Biochemist: The target is an MmcQ/YjbR family DNA-binding protein from Alteromonadaceae.

Target sequence: MNFEHFIQPFITSEELALSTMMGTSCLRFKGEFVSMYFAKEESLIVKLSPNRVNELIENGEGYEFNYTKKRFKEWVLIPLDFEESFGGYVDEAIDYAKLKVD

Starting minibinder: SISAREAVRLLKKGYRALSGEEPDEEDEEVFRRIERVVEEYKRKGLTLDELRSALRKEFGEPIARVAFLFLSEILEQ

In silico complex, binder last:
Amino acid sequence: MNFEHFIQPFITSEELALSTMMGTSCLRFKGEFVSMYFAKEESLIVKLSPNRVNELIENGEGYEFNYTKKRFKEWVLIPLDFEESFGGYVDEAIDYAKLKVD
Amino acid sequence: SISAREAVRLLKKGYRALSGEEPDEEDEEVFRRIERVVEEYKRKGLTLDELRSALRKEFGEPIARVAFLFLSEILEQ
Repeated sequence: MNFEHFIQPFITSEELALSTMMGTSCLRFKGEFVSMYFAKEESLIVKLSPNRVNELIENGEGYEFNYTKKRFKEWVLIPLDFEESFGGYVDEAIDYAKLKVD
Repeated sequence: SISAREAVRLLKKGYRALSGEEPDEEDEEVFRRIERVVEEYKRKGLTLDELRSALRKEFGEPIARVAFLFLSEILEQ
């Protein structure tokens, strides 16, 4: 999946921008992280509320996203198995970012 | 090529950006261990697959998976 092509329909205003983080493609709203994509693992990472992240992990729809012993409370990894849901998760993440910046 | 120390500095920068917090002492210990794994990777000329395996052996999942996602992008340069 080509992330730049996938994400383009979601960029509906100047406040949404493609950028990179540590070489990884990401989407931001007014600088706030929305989503990232890891091509090597074919996985979407979305920033959501801690409760929503916990829900997705408990339901088996997402995986923990952390590289220390502490979980990143607002991030969840969504594997390509759930690709049909990626758009919905990006929409949720945009809404969450809007709340965070205001 | 990027050094192990620089790669870990970037990971710590990412940690702050993704979490909004500073690493604590337990996080710093993880970063020191990651640095040693990356040093070995570079010294022995390991493949990325071998780096992935070394991280899994050192930390297990999910730490190894996510560390590798970022490190593979950082080190592939």

Structural biologist: Every structure and binding change here is a computational prediction, not an observation.

Biochemist: Would A17I with F31A be expected to raise or lower binding?

Structural biologist: Lower it sharply, most likely. In the starting binder, Ala17 in helix 1 touches target Phe33, and Phe31 in helix 2 rests against target Tyr67 and Thr68. The mutant cannot be placed reliably. Losing the ring or crowding position 17 could be responsible.

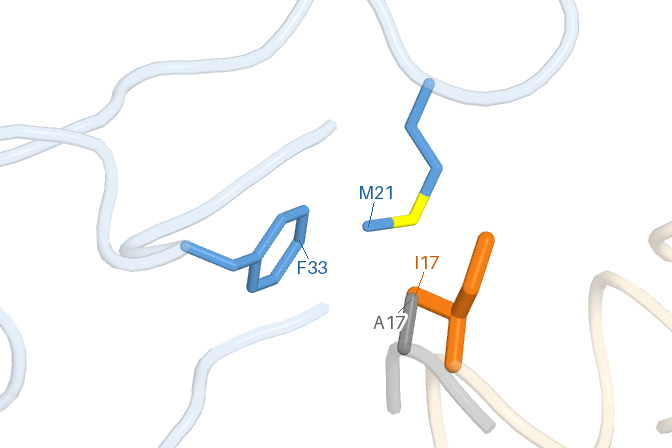
A17I near target Met21 and Phe33, with the old side chain gray, the new one orange and target residues blue. The close-ups each come from a single predicted structure, whose polar contacts are dashed; some don't hold up in repeat predictions, and the text doesn't count them.

Biochemist: Is F70Y with E73D expected to be affinity-enhancing or affinity-reducing?

Structural biologist: Expected to be strongly reducing. In helix 4, binder Phe70 lies against target Met22, Phe38, Phe65 and Tyr67, while Glu73 only grazes the surface. No dependable complex emerges. A hydroxyl may be costly in that greasy patch, though neither swap is isolated.

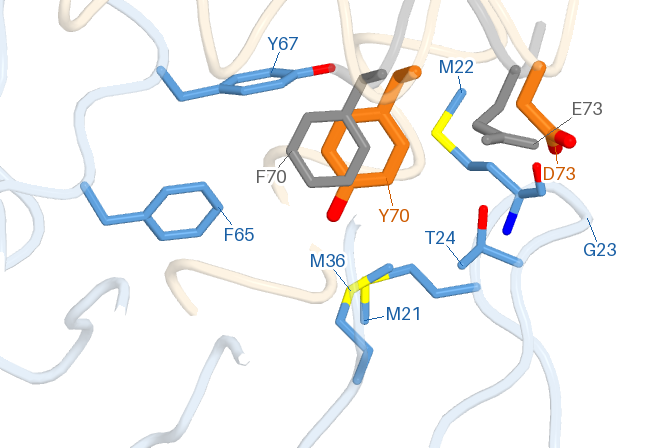
F70Y and E73D with target Met22, Phe65 and Tyr67.

Biochemist: Is F31I with V66H predicted to keep, gain or lose binding?

Structural biologist: It likely loses binding. Binder Ile31 still reaches target Thr68 but misses Tyr67. His66 keeps valine's contacts with target Phe65, Asn66 and Tyr67, adding a hydrogen bond to the Asn66 backbone. That apparently cannot offset the losses, which include binder Leu18's backbone hydrogen bond with target Trp75.

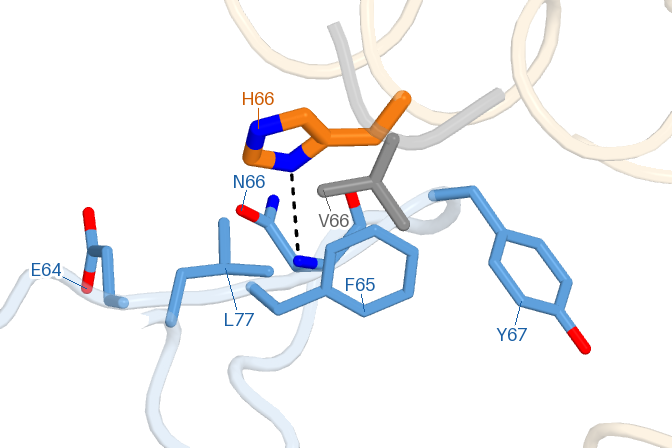
V66H beside target Phe65, Asn66 and Tyr67.

Biochemist: Does E22D with E76R strengthen modelled binding?

Structural biologist: No, predicted binding gets weaker. Binder loop position 22 makes no lasting contact either way. Glu76, near the end of helix 4, forms a salt bridge with target Lys40, and arginine puts a like charge there instead, the probable cause.

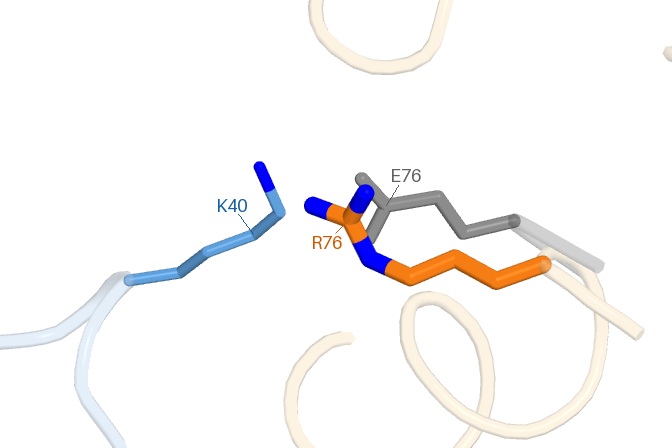
E76R near target Lys40.

Biochemist: Which ranks higher, R65V with L69I or the current lead?

Structural biologist: The lead, still the starting design, is predicted to bind more strongly. In helix 4, Val65 gains packing on target Glu41 and Leu77, but Ile69 keeps only Phe38 of leucine's partners, dropping Glu41. Binder Phe70 also loses target Phe38, which may outweigh the gains.

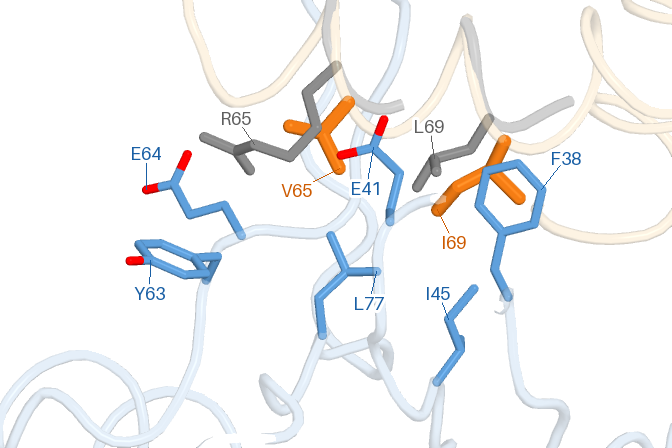
L69I and R65V with target Phe38, Glu41 and Leu77.

Biochemist: Is L18F with F70P beneficial, detrimental or neutral?

Structural biologist: Very detrimental, by prediction. Binder Leu18 nestles among target Met21, Met36, Phe72 and Trp75, and the mutant has no trustworthy placement. Proline removes the Phe70 ring and tends to break helices, so I suspect it more.

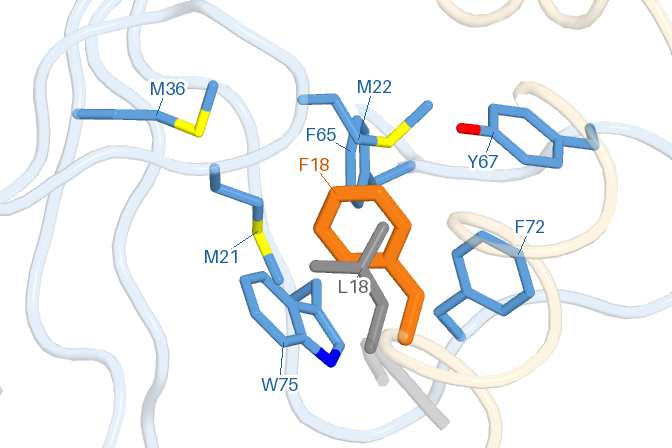
L18F among target Met21, Met36, Phe72 and Trp75.

Biochemist: Would D27L with L69W be expected to raise or lower binding?

Structural biologist: Lower it greatly, most likely. Binder Asp27 in helix 2 hydrogen-bonds to target Thr68 and pairs with Lys70, which leucine cannot do. Tryptophan may also crowd target Phe38 and Glu41, but the mutant's position is too uncertain to tell.

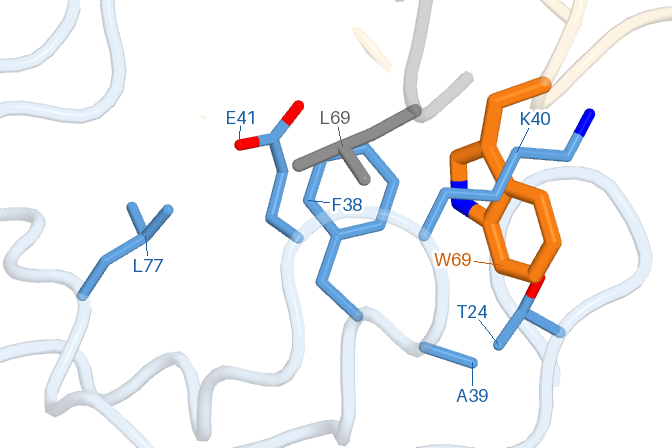
L69W near target Phe38 and Glu41.

Biochemist: Is L11M with V66Y predicted to be enhancing or reducing?

Structural biologist: Expected to be heavily reducing. Binder Leu11 touches target Tyr67 and shares a backbone hydrogen bond with it, while Val66 sits against the same loop. No convincing arrangement appears. As with histidine, a ring at 66 may be too bulky.

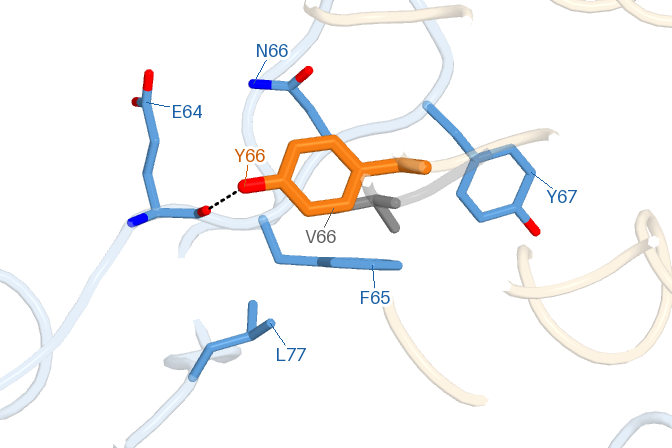
V66Y beside target Phe65, Asn66 and Tyr67.

Biochemist: Is Y15F with L69G expected to keep, gain or lose binding?

Structural biologist: It likely gains a great deal, and becomes the current lead. Binder Phe15 preserves tyrosine's backbone hydrogen bond with target Tyr67 and its packing on Tyr67, Thr68 and Phe72. Gly69 nearly lets go of target Phe38 and Glu41, while binder Arg65 settles against target Glu41, Tyr63 and Leu77. Less bulk may let helix 4 seat better, though the swaps share the credit.

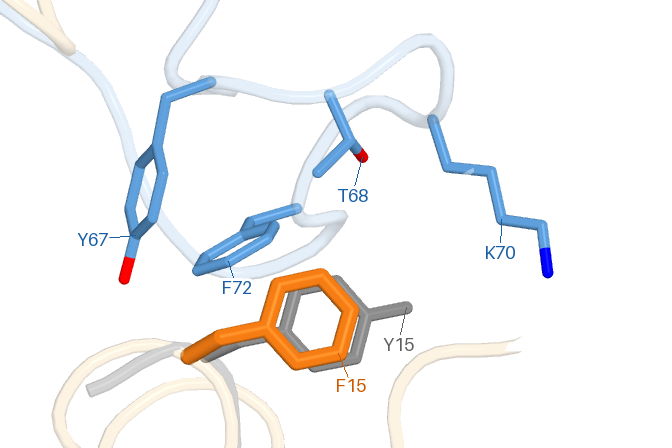
Y15F with target Tyr67, Thr68 and Phe72.

Biochemist: Does F31Y with F70Y strengthen that lead's predicted binding?

Structural biologist: No, modelled binding gets much weaker. Binder Tyr31 leaves target Tyr67 and Thr68. Phe70, which in the lead also reaches target Met21 and Met36, gives way to a tyrosine that merely brushes Met21 and Trp75. Perhaps neither site accommodates a hydroxyl.

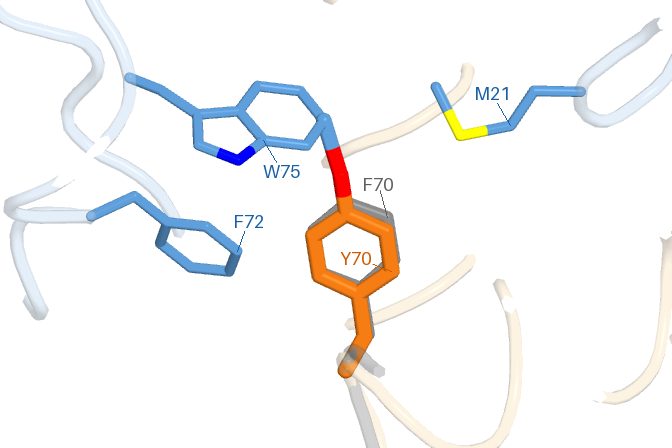
F70Y near target Met21, Phe72 and Trp75, with the old binder overlaid on the new pose.

Biochemist: How does I63V with A67Q rank against the lead?

Structural biologist: The mutant is predicted to be stronger, and takes over. In helix 4, Val63 keeps target Tyr67 but gives up Thr68. Where alanine scarcely reached Tyr67, Gln67 packs against it and hydrogen-bonds to its backbone. The longer side chain with its amide plausibly supplies the gain.

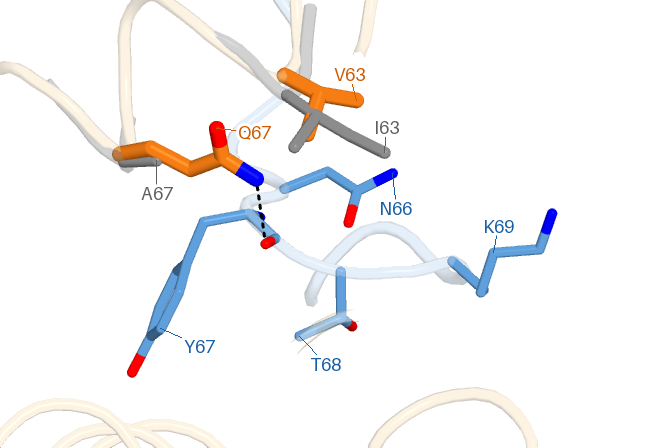
I63V and A67Q beside target Tyr67 and Thr68.

Biochemist: Which label fits L46Q with P62K?

Structural biologist: Strongly detrimental, as computed. Binder Pro62 rests on target Glu64, and lysine forms a salt bridge there. Yet helix 1 loses contacts with target Met22 and Phe33. Loop position 46 has no stable target contact either way, so glutamine might disturb the binder's own fold.

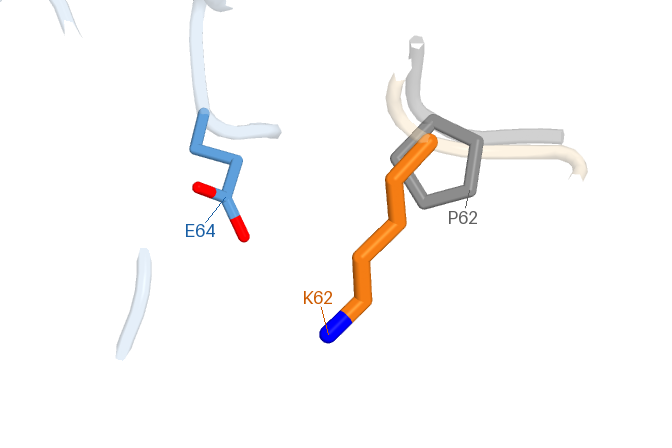
P62K beside target Glu64.

Biochemist: Would F59L with P62K be predicted to raise or lower binding?

Structural biologist: Raise it, most likely, making this the current lead. Binder Lys62 again bridges to target Glu64, and now packs on Glu64 and Asn66. Position 59 in helix 3 stays off the target. Binder Phe15 gains target Lys70 and Val63 regains Thr68, although helix 1 again sheds some packing. The contrast suggests L46Q hurt the previous mutant, but F59L could also be helping here.

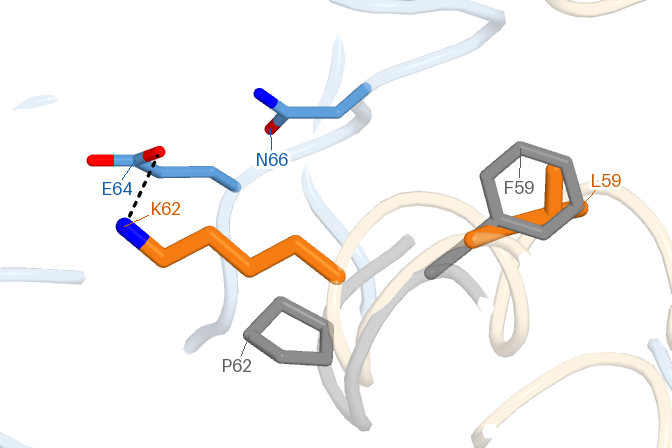
P62K and F59L with target Glu64 and Asn66.

Biochemist: Is L18Y with R65I predicted to be enhancing or reducing?

Structural biologist: Expected to be neither, so the lead stays. Binder Tyr18 keeps target Met21, Phe72 and Trp75, adding Phe33 and a hydrogen bond to Arg28. Ile65 trades target Tyr63 and Leu77 for Glu41. Gains and losses may cancel.

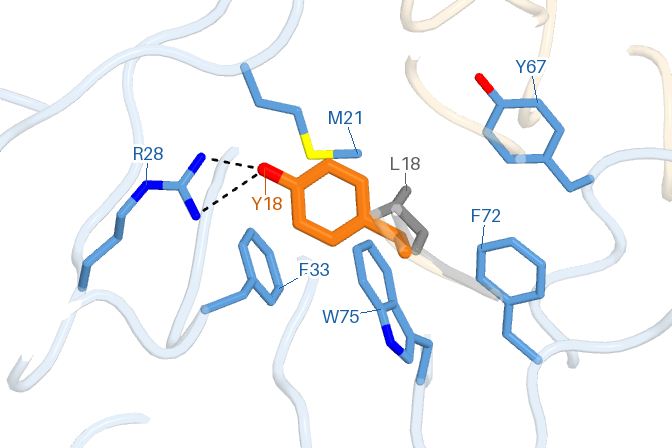
L18Y among target Met21, Arg28, Phe33, Phe72 and Trp75.

Biochemist: Is G14A with V30L expected to keep, gain or lose binding?

Structural biologist: It likely keeps it, and the lead stands. Binder Ala14 adds packing on target Met22, and Leu30 touches target Thr68 just as valine does. Binder Phe15 loses its backbone hydrogen bond with target Tyr67, perhaps offsetting the extra packing.

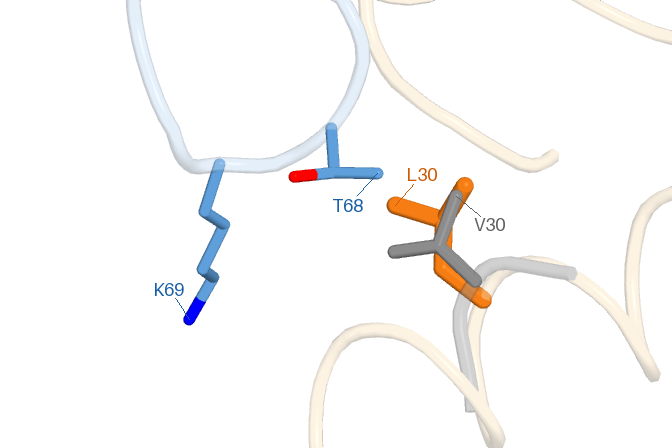
V30L beside target Thr68 and Lys69.

Biochemist: Does D24Y with F70Y strengthen computed binding?

Structural biologist: No, predicted binding falls steeply, and no credible pose remains. Replacing binder Asp24 removes a loop's salt bridge with target Lys70, and tyrosine again brings a hydroxyl to Phe70's hydrophobic site. Either could do damage.

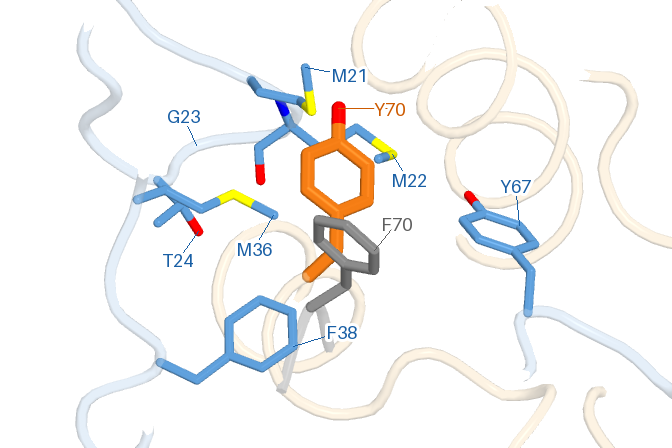
F70Y near target Met22, Met36, Phe38 and Tyr67, with the mutant overlaid on the earlier design's pose.

Biochemist: Which ranks higher, L11A with R65Y or the lead?

Structural biologist: The lead, by a wide predicted margin. Binder Leu11 offers a backbone hydrogen bond with target Tyr67, which alanine could in principle keep, and Arg65 lies against target Tyr63 and Leu77. With the mutant's placement unresolved, the contacts cannot say which swap matters.

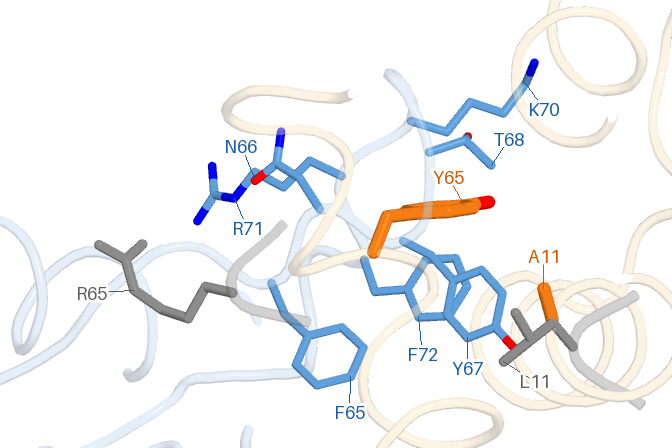
R65Y and L11A near target Phe65, Asn66 and Tyr67, with the mutant overlaid on the earlier design's pose.

Biochemist: Which design is best overall?

Structural biologist: The one carrying Y15F, L69G, I63V, A67Q, F59L and P62K. It is predicted to bind far better than the start, with a confidently modelled interface.

Final sequence: SISAREAVRLLKKGFRALSGEEPDEEDEEVFRRIERVVEEYKRKGLTLDELRSALRKELGEKVARVQFGFLSEILEQ

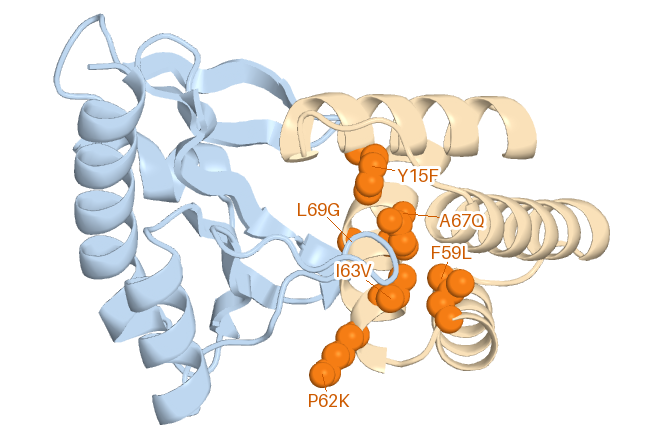
The final complex, with the target pale blue, the binder pale orange and changed side chains as orange spheres.

Biochemist: So what does this target want from a binder?

Structural biologist: Since the swaps come in pairs, single-position preferences are inferences. The predictions favor phenylalanine at binder position 70, against the target's methionines and aromatic rings, and leucine or perhaps tyrosine at 18, by target Met21, Phe72 and Trp75. They favor surrounding the target's Tyr67 and Thr68 loop with phenylalanines at 15 and 31, compact valines at 63 and 66, backbone hydrogen bonding at 11 and 15, and glutamine at 67.

Around that core, they favor complementary charges: binder Asp24 and Asp27 facing target Lys70, and binder Lys62 facing target Glu64. The best design also has glycine at 69 and arginine at 65. The predictions argue against tyrosine or proline at 70, replacing Phe31, rings at 66, added bulk at 69, a positive charge at 76 near target Lys40, and possibly a polar replacement for binder Leu46.